Side-chain changes in a minibinder against a STAS/SEC14 domain-containing protein

The site on this STAS/SEC14 domain-containing protein from Chloroflexota posed a mixed chemical problem. A largely hydrophobic helical surface lay beside a polar loop, so a binder had to cover nonpolar side chains while accommodating groups that normally hydrogen-bond with water. All structures and binding effects described here were predicted by a model, and experiments might show otherwise.

Target sequence: MAITTNWWLKDIVIGIVMAGDFTAEDLTSAANTAYALIDSSDEPYVHVLLDNTDIGQTKARAAEMNRAAQPLMKHGRLGWLVVYGKNNVLTRFATNVVMQLVHNRFRMVNTLEEALDFLTNLHDQIPNYETWQGQQTASTVEAAESVSEPTNKQADQS

Starting binder, a three-helix design of 64 residues: SKDEKELKRLMKEAYKAYLDANQEQAEKVKKAFRKVLKKAKKMGLSERETARKYRKVAIEVSKQ

Here is the predicted structure of the unmutated complex.
């Protein structure tokens, strides 16, 4: 699956990971999943970290991608959306302005560390990253730390 | 004011190109925004002022 969406900090922070090529339909599905996760939380705001480190290509036009993301971006309890990783092919200036038309709590940074610093320094409810997991990923599909390598440990060992 | 009208025109063109582009067309979009940024610089606008003007243009185009 090109886009994975799950809790990184239960009820408070959703992680969305873009890995490989994707379609506007993939974005729609991811946005709907995130929307449902926000609905399942009682917190006043739920934040999203979007990891573009391994983002691939898409033939979707920007207008189609914007439309796919719009329900999530308009969710009344969406807090910050912070994007990090690979700088995409569009200018940061243009993307920032367009996304802020829909949701002004939007930020692009370069790295996960910068994203975490930004998010934890702005909100008291978000503890330091070291405490998010303890030892276990709370809501992933059993996967260990899926973000580093896809699932099935066969990729590394036999 | 002529400069402002030209800047607004360039911003509209760049925004529409952005909306219509996929990733394979990124160079056309970058070129369009480079024109916007160059014109804004020649007019003495800061990045913040340029972003505010572009935001107004994007809102205007989005209502059409």
């Amino acid at each position: 699956m090109a886009i994975t969406t799950n809790w990184w900090l239960k009820d408070i922070v959703i992680g969305i990971v873009m890995a490989g090529d994707f379609t506007a339909e993939d974005l729609t599905s991811a946005a709907n999943t995130a929307y449902a996760l926000i609905d399942s939380s009682d917190e006043p705001y739920v934040h999203v970290l979007l990891d573009n480190t391994d983002i691939g290509q898409t033939k979707a036009r920007a207008a189609e991608m914007n439309r796919a993301a719009q329900p999530l971006m308009k969710h009344g309890r969406l807090g910050w959306l912070v994007v990090y990783g690979k700088n995409n092919v569009l200018t940061r200036f243009a993307t920032n302005v367009v996304m802020q038309l829909v949701h002004n709590r939007f930020r692009m940074v370069n790295t996960l560390e910068e994203a975490l610093d930004f998010l934890t320094n702005l909100h008291d409810q978000i503890p330091n990253y070291e405490t998010w997991q303890g030892q276990q990923t709370a809501s992933t599909v059993e996967a260990a730390e899926s973000v580093s390598e896809p699932t099935n440990k066969q990729a590394d060992q036999s | 004011s002529k400069d402002e009208k030209e800047l607004k025109r360039l911003m509209k063109e760049a925004y529409k190109a952005y909306l219509d582009a996929n990733q394979e067309q990124a160079e056309k979009v970058k070129k369009a925004f480079r024109k916007v940024l160059k014109k804004a610089k020649k007019m003495g606008l800061s990045e913040r002022e340029t972003a505010r003007k572009y935001r107004k243009v994007a809102i205007e185009v989005s209502k059409q």

In the starting model, the binder's first helix and the loop after it lay along target Gln57 to Ala63, with binder Asp20 forming a salt bridge to target Arg61. Binder Tyr15 and Tyr18 reached target Val98, while the second and third helices met target Phe93, Ala94, Val97 and Leu101. Every mutation was made in the binder, and each mutant was compared with the running best, initially the starting design.

Mutant 1. Changing asparagine 22 to serine gave a predicted loss. This loop asparagine had rested against target Lys59 and hydrogen-bonded to its backbone. Serine is polar but shorter, and may have lacked the necessary reach. The mutant could not be placed reliably on the target, so its own contacts were unknown.

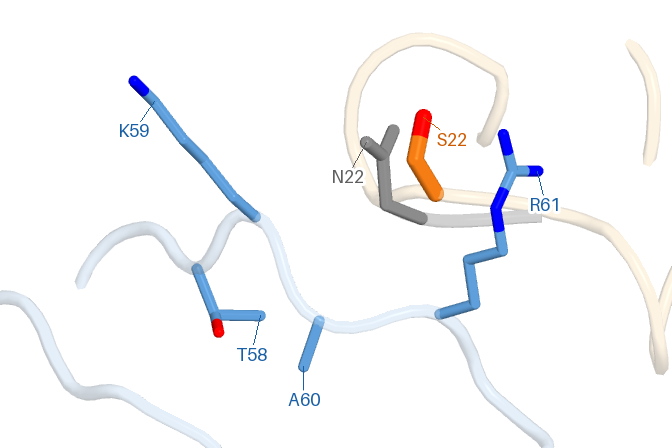
Asparagine 22 to serine near target Thr58 to Arg61, with the old side chain in gray, the new one in orange and target residues in blue. Dashes in these pictures mark polar contacts in a single prediction; the discussion ignores those that don't recur across predictions.

Mutant 2. The pairing of tyrosine 18 to leucine with tyrosine 54 to phenylalanine was computed to be unfavorable. Tyr18, in the first helix, had bridged target Ala62 and Val98, and Tyr54, in the third, had lain against target Phe93 and Val97. One position lost an aromatic ring and the other only a hydroxyl. The ring seemed the likelier cost, but no dependable complex emerged and the two effects were not separated.

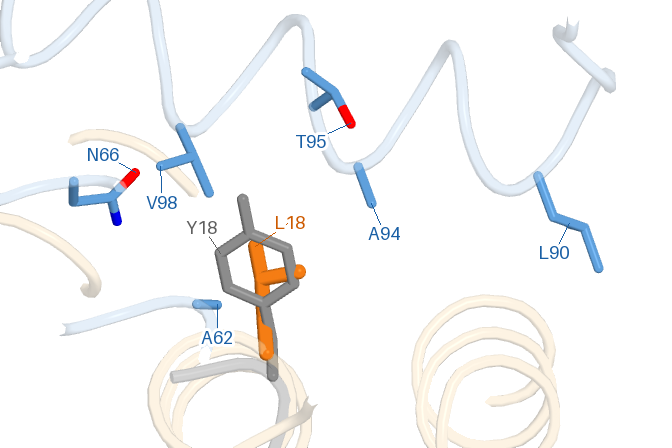
Tyrosine 18 to leucine, with target Ala62, Leu90 and Val98 among the residues drawn.

Mutant 3. Leucine 19 to alanine, together with alanine 26 to valine, led to a predicted loss. At the end of the first helix, Leu19 had packed against target Ala63 and shared a main-chain hydrogen bond with it. Ala26, in the second helix, had no consistent target contact. The mutant's position on the target was uncertain, and either mutation could have been responsible.

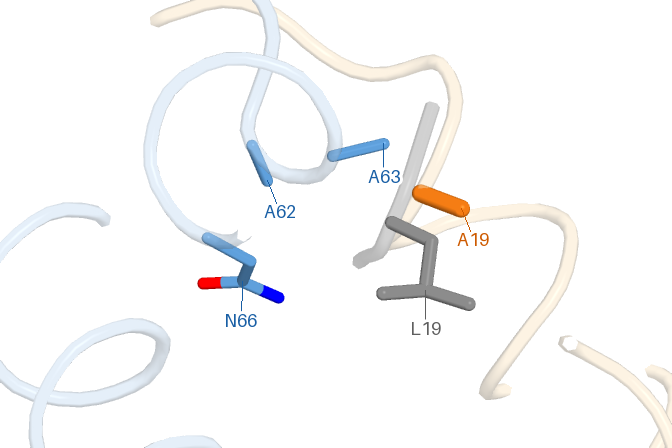
Leucine 19 to alanine beside target Ala62, Ala63 and Asn66.

Mutant 4. On its own, leucine 19 to alanine was computed to be unfavorable. Again no reliable binding arrangement was found, so this mutation was enough to produce a loss. Alanine retains the backbone groups needed to hydrogen-bond with target Ala63, which suggested that the leucine side chain mattered, perhaps by shielding that bond from water.

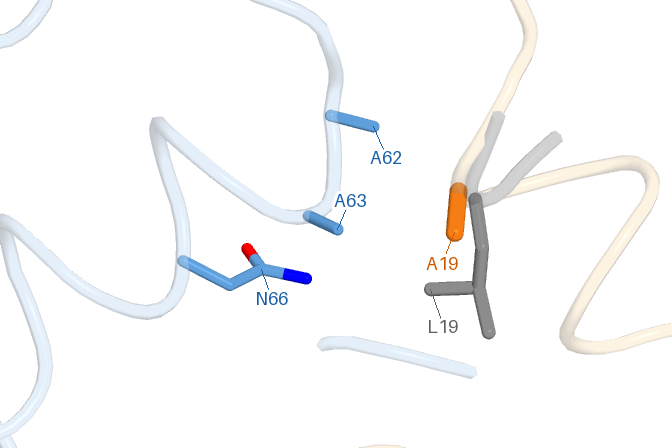
The single mutation leucine 19 to alanine, shown with target Ala62, Ala63 and Asn66.

Mutant 5. Combining tyrosine 18 to serine, alanine 26 to serine and alanine 51 to proline produced a predicted loss. Serine removed the ring that had covered target Ala62 and Val98, while proline, which can distort helices, replaced a third-helix alanine touching target Phe93. Position 26 had no stable contact to lose. Without a trustworthy complex, the loss could not be assigned to one mutation.

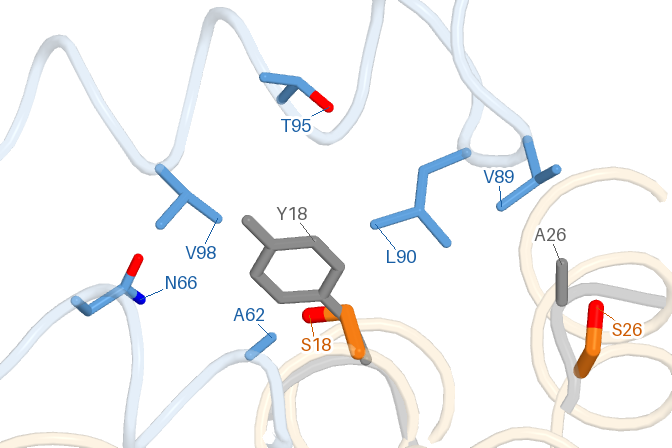
Tyrosine 18 to serine and alanine 26 to serine, overlaid on the earlier design's pose near target Ala62, Val89, Leu90 and Val98.

Mutant 6. Alanine 21 to lysine was computed to be unfavorable. The backbone of this loop alanine had hydrogen-bonded to that of target Ala62. A long, positively charged side chain may have crowded this close approach or been repelled by nearby target Arg61, although the mutant's placement was too uncertain to confirm either idea.

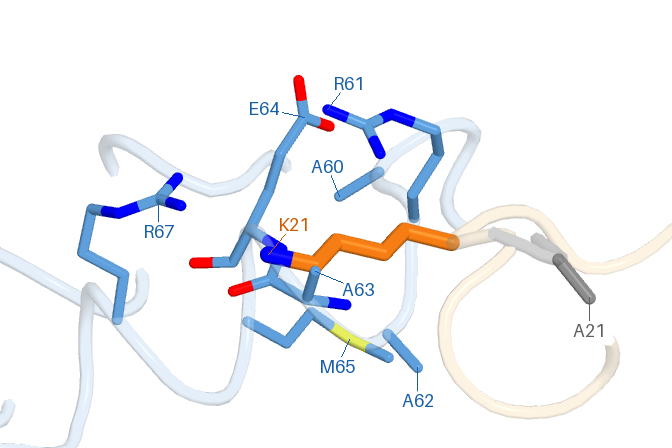
Alanine 21 to lysine, overlaid on the earlier design's pose beside target Ala60 to Met65 and Arg67.

Mutant 7. Glutamine 23 to glutamate, phenylalanine 33 to leucine and alanine 51 to proline together made little predicted difference. Gln23 had contacted target Gln57 and Thr58, hydrogen-bonding to the latter's backbone, whereas glutamate only grazed that loop. In the second helix, Leu33 retained target Phe93 but not Ala94. Pro51 lost its hold on target Phe93, and binder Asn22 stopped packing against target Lys59. These thinner contacts did not explain the unchanged outcome, and the starting design remained the running best.

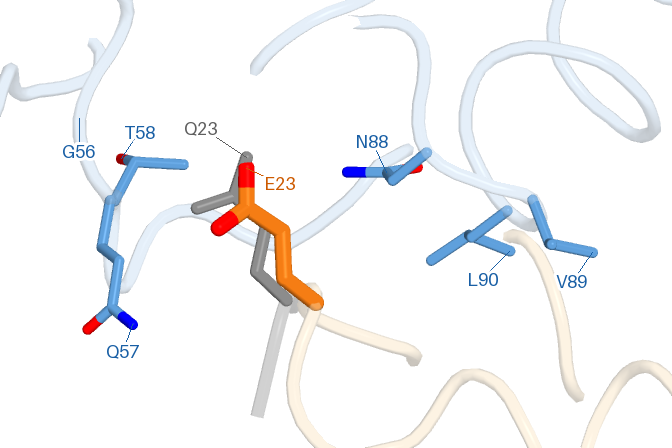
Glutamine 23 to glutamate near target Gly56 to Thr58 and Asn88 to Leu90.

Mutant 8. Tyrosine 18 to isoleucine with alanine 26 to leucine resulted in a predicted loss. No credible complex was obtained. Isoleucine is hydrophobic, but may have been unable to span target Ala62 and Val98 as the ring had. Every replacement of Tyr18 so far had accompanied a loss, though always with another mutation, here added bulk at a position without regular target contact.

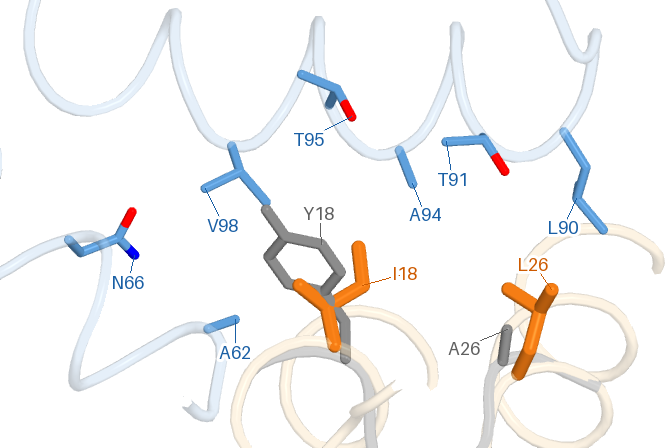
Tyrosine 18 to isoleucine and alanine 26 to leucine, with target Ala62, Leu90, Ala94 and Val98 among the residues drawn.

Mutant 9. Lysine 16 to arginine, alanine 21 to serine and glutamine 23 to serine together yielded a predicted gain. Position 16, in the first helix, stayed clear of the target, and Ser21 preserved the main-chain bond to target Ala62. Ser23 kept a hydrogen bond to the backbone of target Thr58, added a main-chain bond with it, and both touched and hydrogen-bonded to target Gln57. The shorter side chain may have let the loops approach more closely, although it was not tested alone. This mutant became the running best.

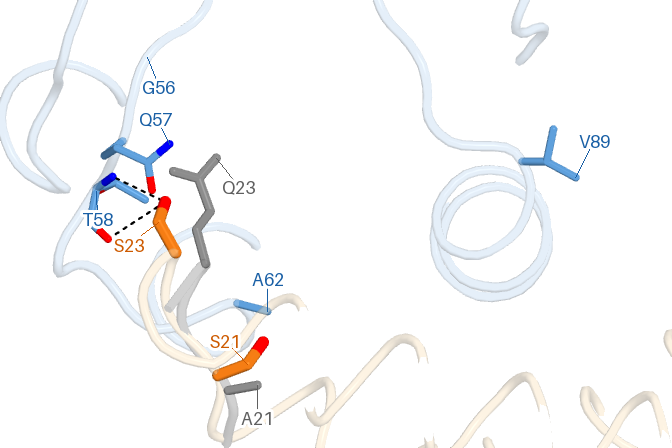
Glutamine 23 to serine and alanine 21 to serine beside target Gln57, Thr58 and Ala62.

Mutant 10. Lysine 30 to glycine with tyrosine 54 to phenylalanine was computed to be favorable. Lys30, in the second helix, had leaned on target Leu90, which glycine only brushed. Phe54 kept the contacts with target Phe93 and Val97, and binder Tyr15 and Ala58 gained contact with target Leu101. Removing a charge and a hydroxyl beside nonpolar surface may have eased its burial. Both mutations were carried forward, and the result strengthened the suspicion that position 18 had caused the loss in mutant 2.

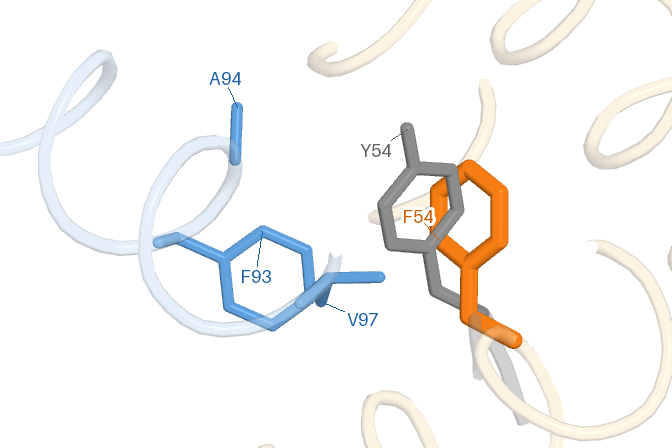
Tyrosine 54 to phenylalanine next to target Phe93, Ala94 and Val97.

Mutant 11. Arginine 55 to lysine and isoleucine 59 to arginine brought a predicted gain. Both lay in the third helix. Lys55 kept the arginine's hydrogen bond to target Gln100 and its contact with target Leu101, but not that with target Val97. Binder Arg59 touched target Leu101, as isoleucine had. Long basic side chains can cover a hydrophobic edge while leaving their charges in water, but no new contact accounted for the gain. Both mutations entered the running best.

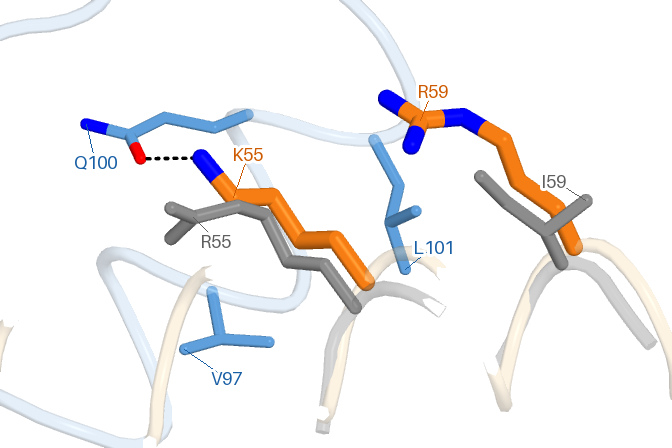
Arginine 55 to lysine and isoleucine 59 to arginine beside target Val97, Gln100 and Leu101.

Mutant 12. Alanine 26 to methionine was computed to be favorable. By this stage Ala26 touched target Val89, and methionine reached both Val89 and Leu90. Binder Tyr15 regained contact with target Val98, and binder Phe54 with target Phe93, although binder Asn22 lost its hydrogen bond to the target Lys59 backbone. The flexible, nonpolar side chain probably filled space over the hydrophobic target loop. Valine, serine and leucine had been tried here only with other mutations and in the starting design, preventing direct comparison. Met26 was retained.

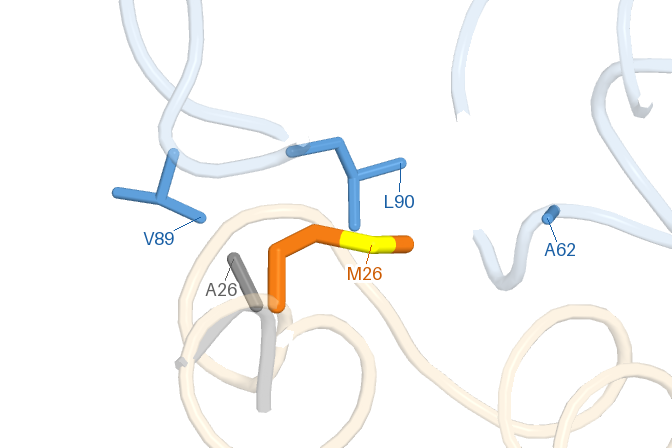
Alanine 26 to methionine near target Ala62, Val89 and Leu90.

Mutant 13. Asparagine 22 to serine, phenylalanine 33 to valine and serine 62 to aspartate together caused a large predicted loss. Asn22 had rested on target Lys59, and Phe33 had covered target Phe93, Ala94 and Val98. Binder Ser62, in the third helix, had no lasting target contact. Shrinking the phenylalanine may have left a cavity, but the mutant had no well-defined placement, and Ser22 had already been unfavorable alone.

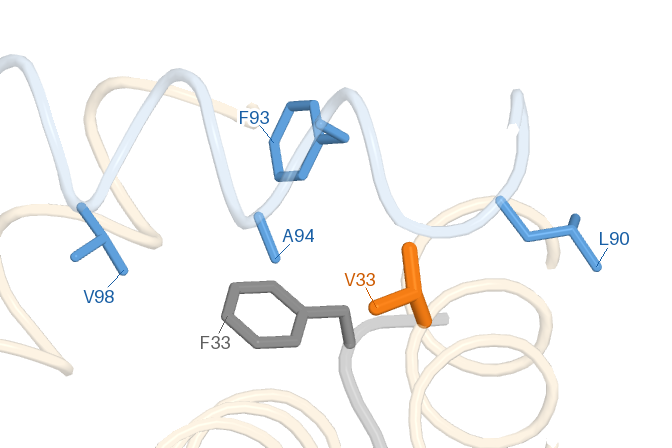
Phenylalanine 33 to valine facing target Leu90, Phe93, Ala94 and Val98.

Mutant 14. Leucine 19 to methionine with glutamate 24 to leucine was computed to be strongly unfavorable. Met19 preserved the packing and main-chain bond with target Ala63, and loop residue 24 still touched target Gln57. Elsewhere, binder Tyr18 gained target Ala94, but it and binder Met26 lost target Leu90, while binder Tyr15 lost target Leu101. The loss may therefore have reflected a shift in how the binder sat on the hydrophobic surface.

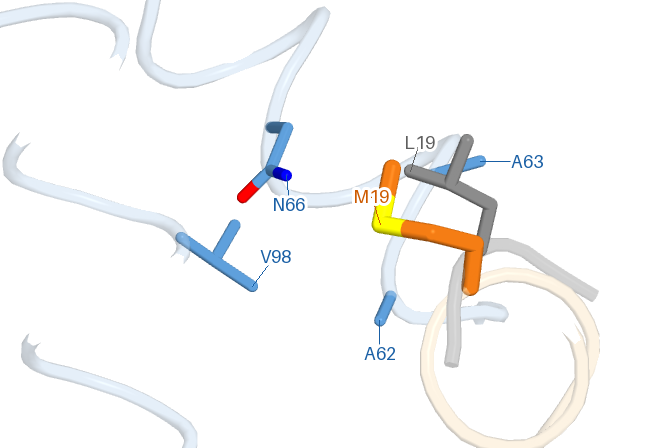
Leucine 19 to methionine with target Ala62, Ala63, Asn66 and Val98.

Mutant 15. Serine 21 to alanine and serine 23 to alanine gave a large predicted loss. Ala21 maintained the main-chain bond with target Ala62. Ala23, however, lost all of the serine's hydrogen bonds to target Gln57 and Thr58 and hardly reached either residue. Small size alone was apparently insufficient at position 23, and its hydroxyl was the likeliest missing element, though both serines changed together.

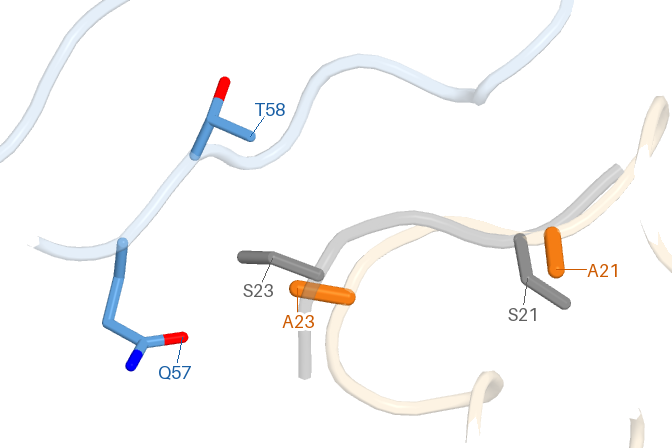
Serine 23 to alanine and serine 21 to alanine, shown with target Gln57 and Thr58.

Mutant 16. Asparagine 22 to serine combined with glutamate 24 to leucine was computed to be unfavorable. Ser22 still touched target Lys59 and Leu24 still touched target Gln57, so the contacts offered no clear explanation. Every mutant carrying Ser22 had shown a loss, even after the asparagine's bond to target Lys59 had lapsed, hinting that asparagine also supported the binder loop's shape.

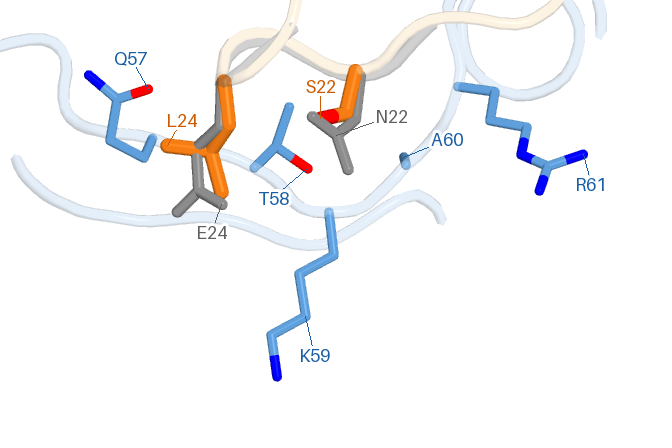
Asparagine 22 to serine and glutamate 24 to leucine along target Gln57 to Arg61.

Mutant 17. A predicted loss followed leucine 19 to methionine with phenylalanine 33 to valine. Met19 kept its interactions with target Ala63, whereas Val33 retained target Phe93 but lost Ala94 and Val98. Binder Tyr18 gained contact with target Ala94 and Thr95, hydrogen-bonding to the latter. As in mutant 14, binder Tyr18 and Met26 lost target Leu90, and binder Tyr15 lost target Leu101. That recurrence implicated the shared methionine, although the smaller valine may also have contributed.

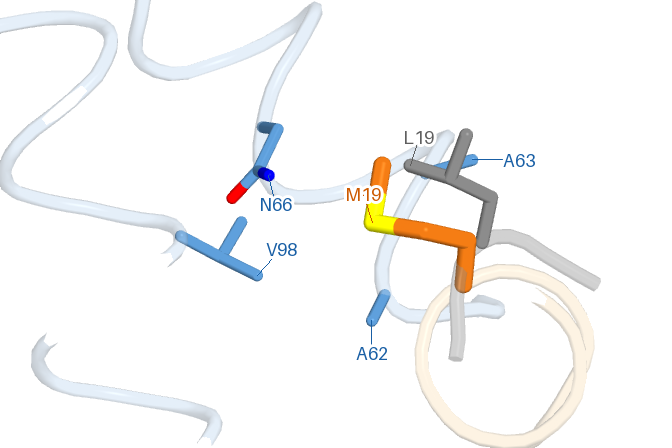
Leucine 19 to methionine near target Ala62, Ala63, Asn66 and Val98.

Mutant 18. Glutamate 24 to leucine with arginine 48 to glutamate was computed to be roughly neutral. Leu24 touched target Gln57 as glutamate had, and position 48, in the third helix, had no persistent target contact in either form. Unless the two effects cancelled, Leu24 was tolerated, pointing to Met19 and Ser22 as the main liabilities in mutants 14 and 16. Neither mutation was kept.

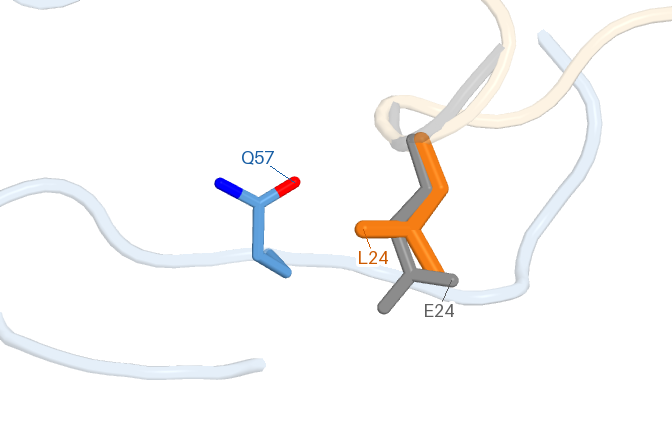
Glutamate 24 to leucine beside target Gln57.

The best design overall was mutant 12, a large predicted gain over the start, with a confidently modelled interface. It carried Arg16, Ser21, Ser23, Met26, Gly30, Phe54, Lys55 and Arg59.

Final binder: SKDEKELKRLMKEAYRAYLDSNSEQMEKVGKAFRKVLKKAKKMGLSERETARKFKKVAREVSKQ

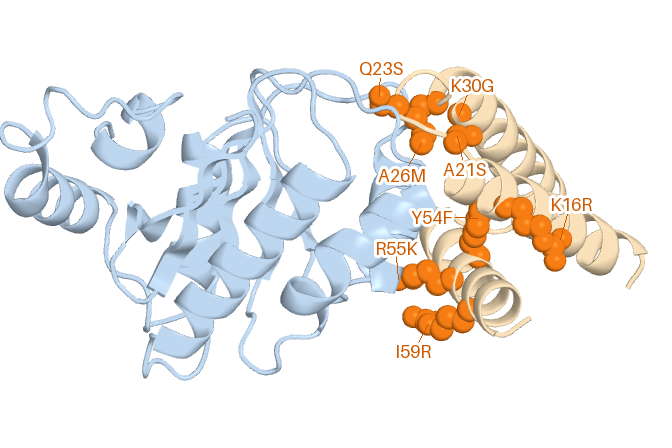
The whole final complex, with the target in pale blue, the binder in pale orange and side chains that differ from the start as orange spheres.

Along the target's polar loop and the start of the adjoining helix, the predictions favored close hydrogen bonding. Binder Ser23 supplied a small hydroxyl side chain for target Gln57 and Thr58, and binder Asn22 lay against target Lys59. A small residue at binder position 21 and leucine at 19 accompanied main-chain bonds to target Ala62 and Ala63.

Over the hydrophobic surface, they favored broad nonpolar coverage: binder Met26 on target Val89 and Leu90, binder Tyr18 across target Ala62, Leu90 and Val98, and binder Phe33 and Phe54 around target Phe93. At the edge, binder Tyr15 and the long side chains of Lys55 and Arg59 covered target Leu101, with Lys55 also hydrogen-bonding to target Gln100.

In the binder, the predictions argued most directly against alanine at 19, lysine at 21 and serine at 22. Evidence from combined mutations also weighed against nonaromatic residues at 18, methionine at 19, alanine at 23 and valine at 33.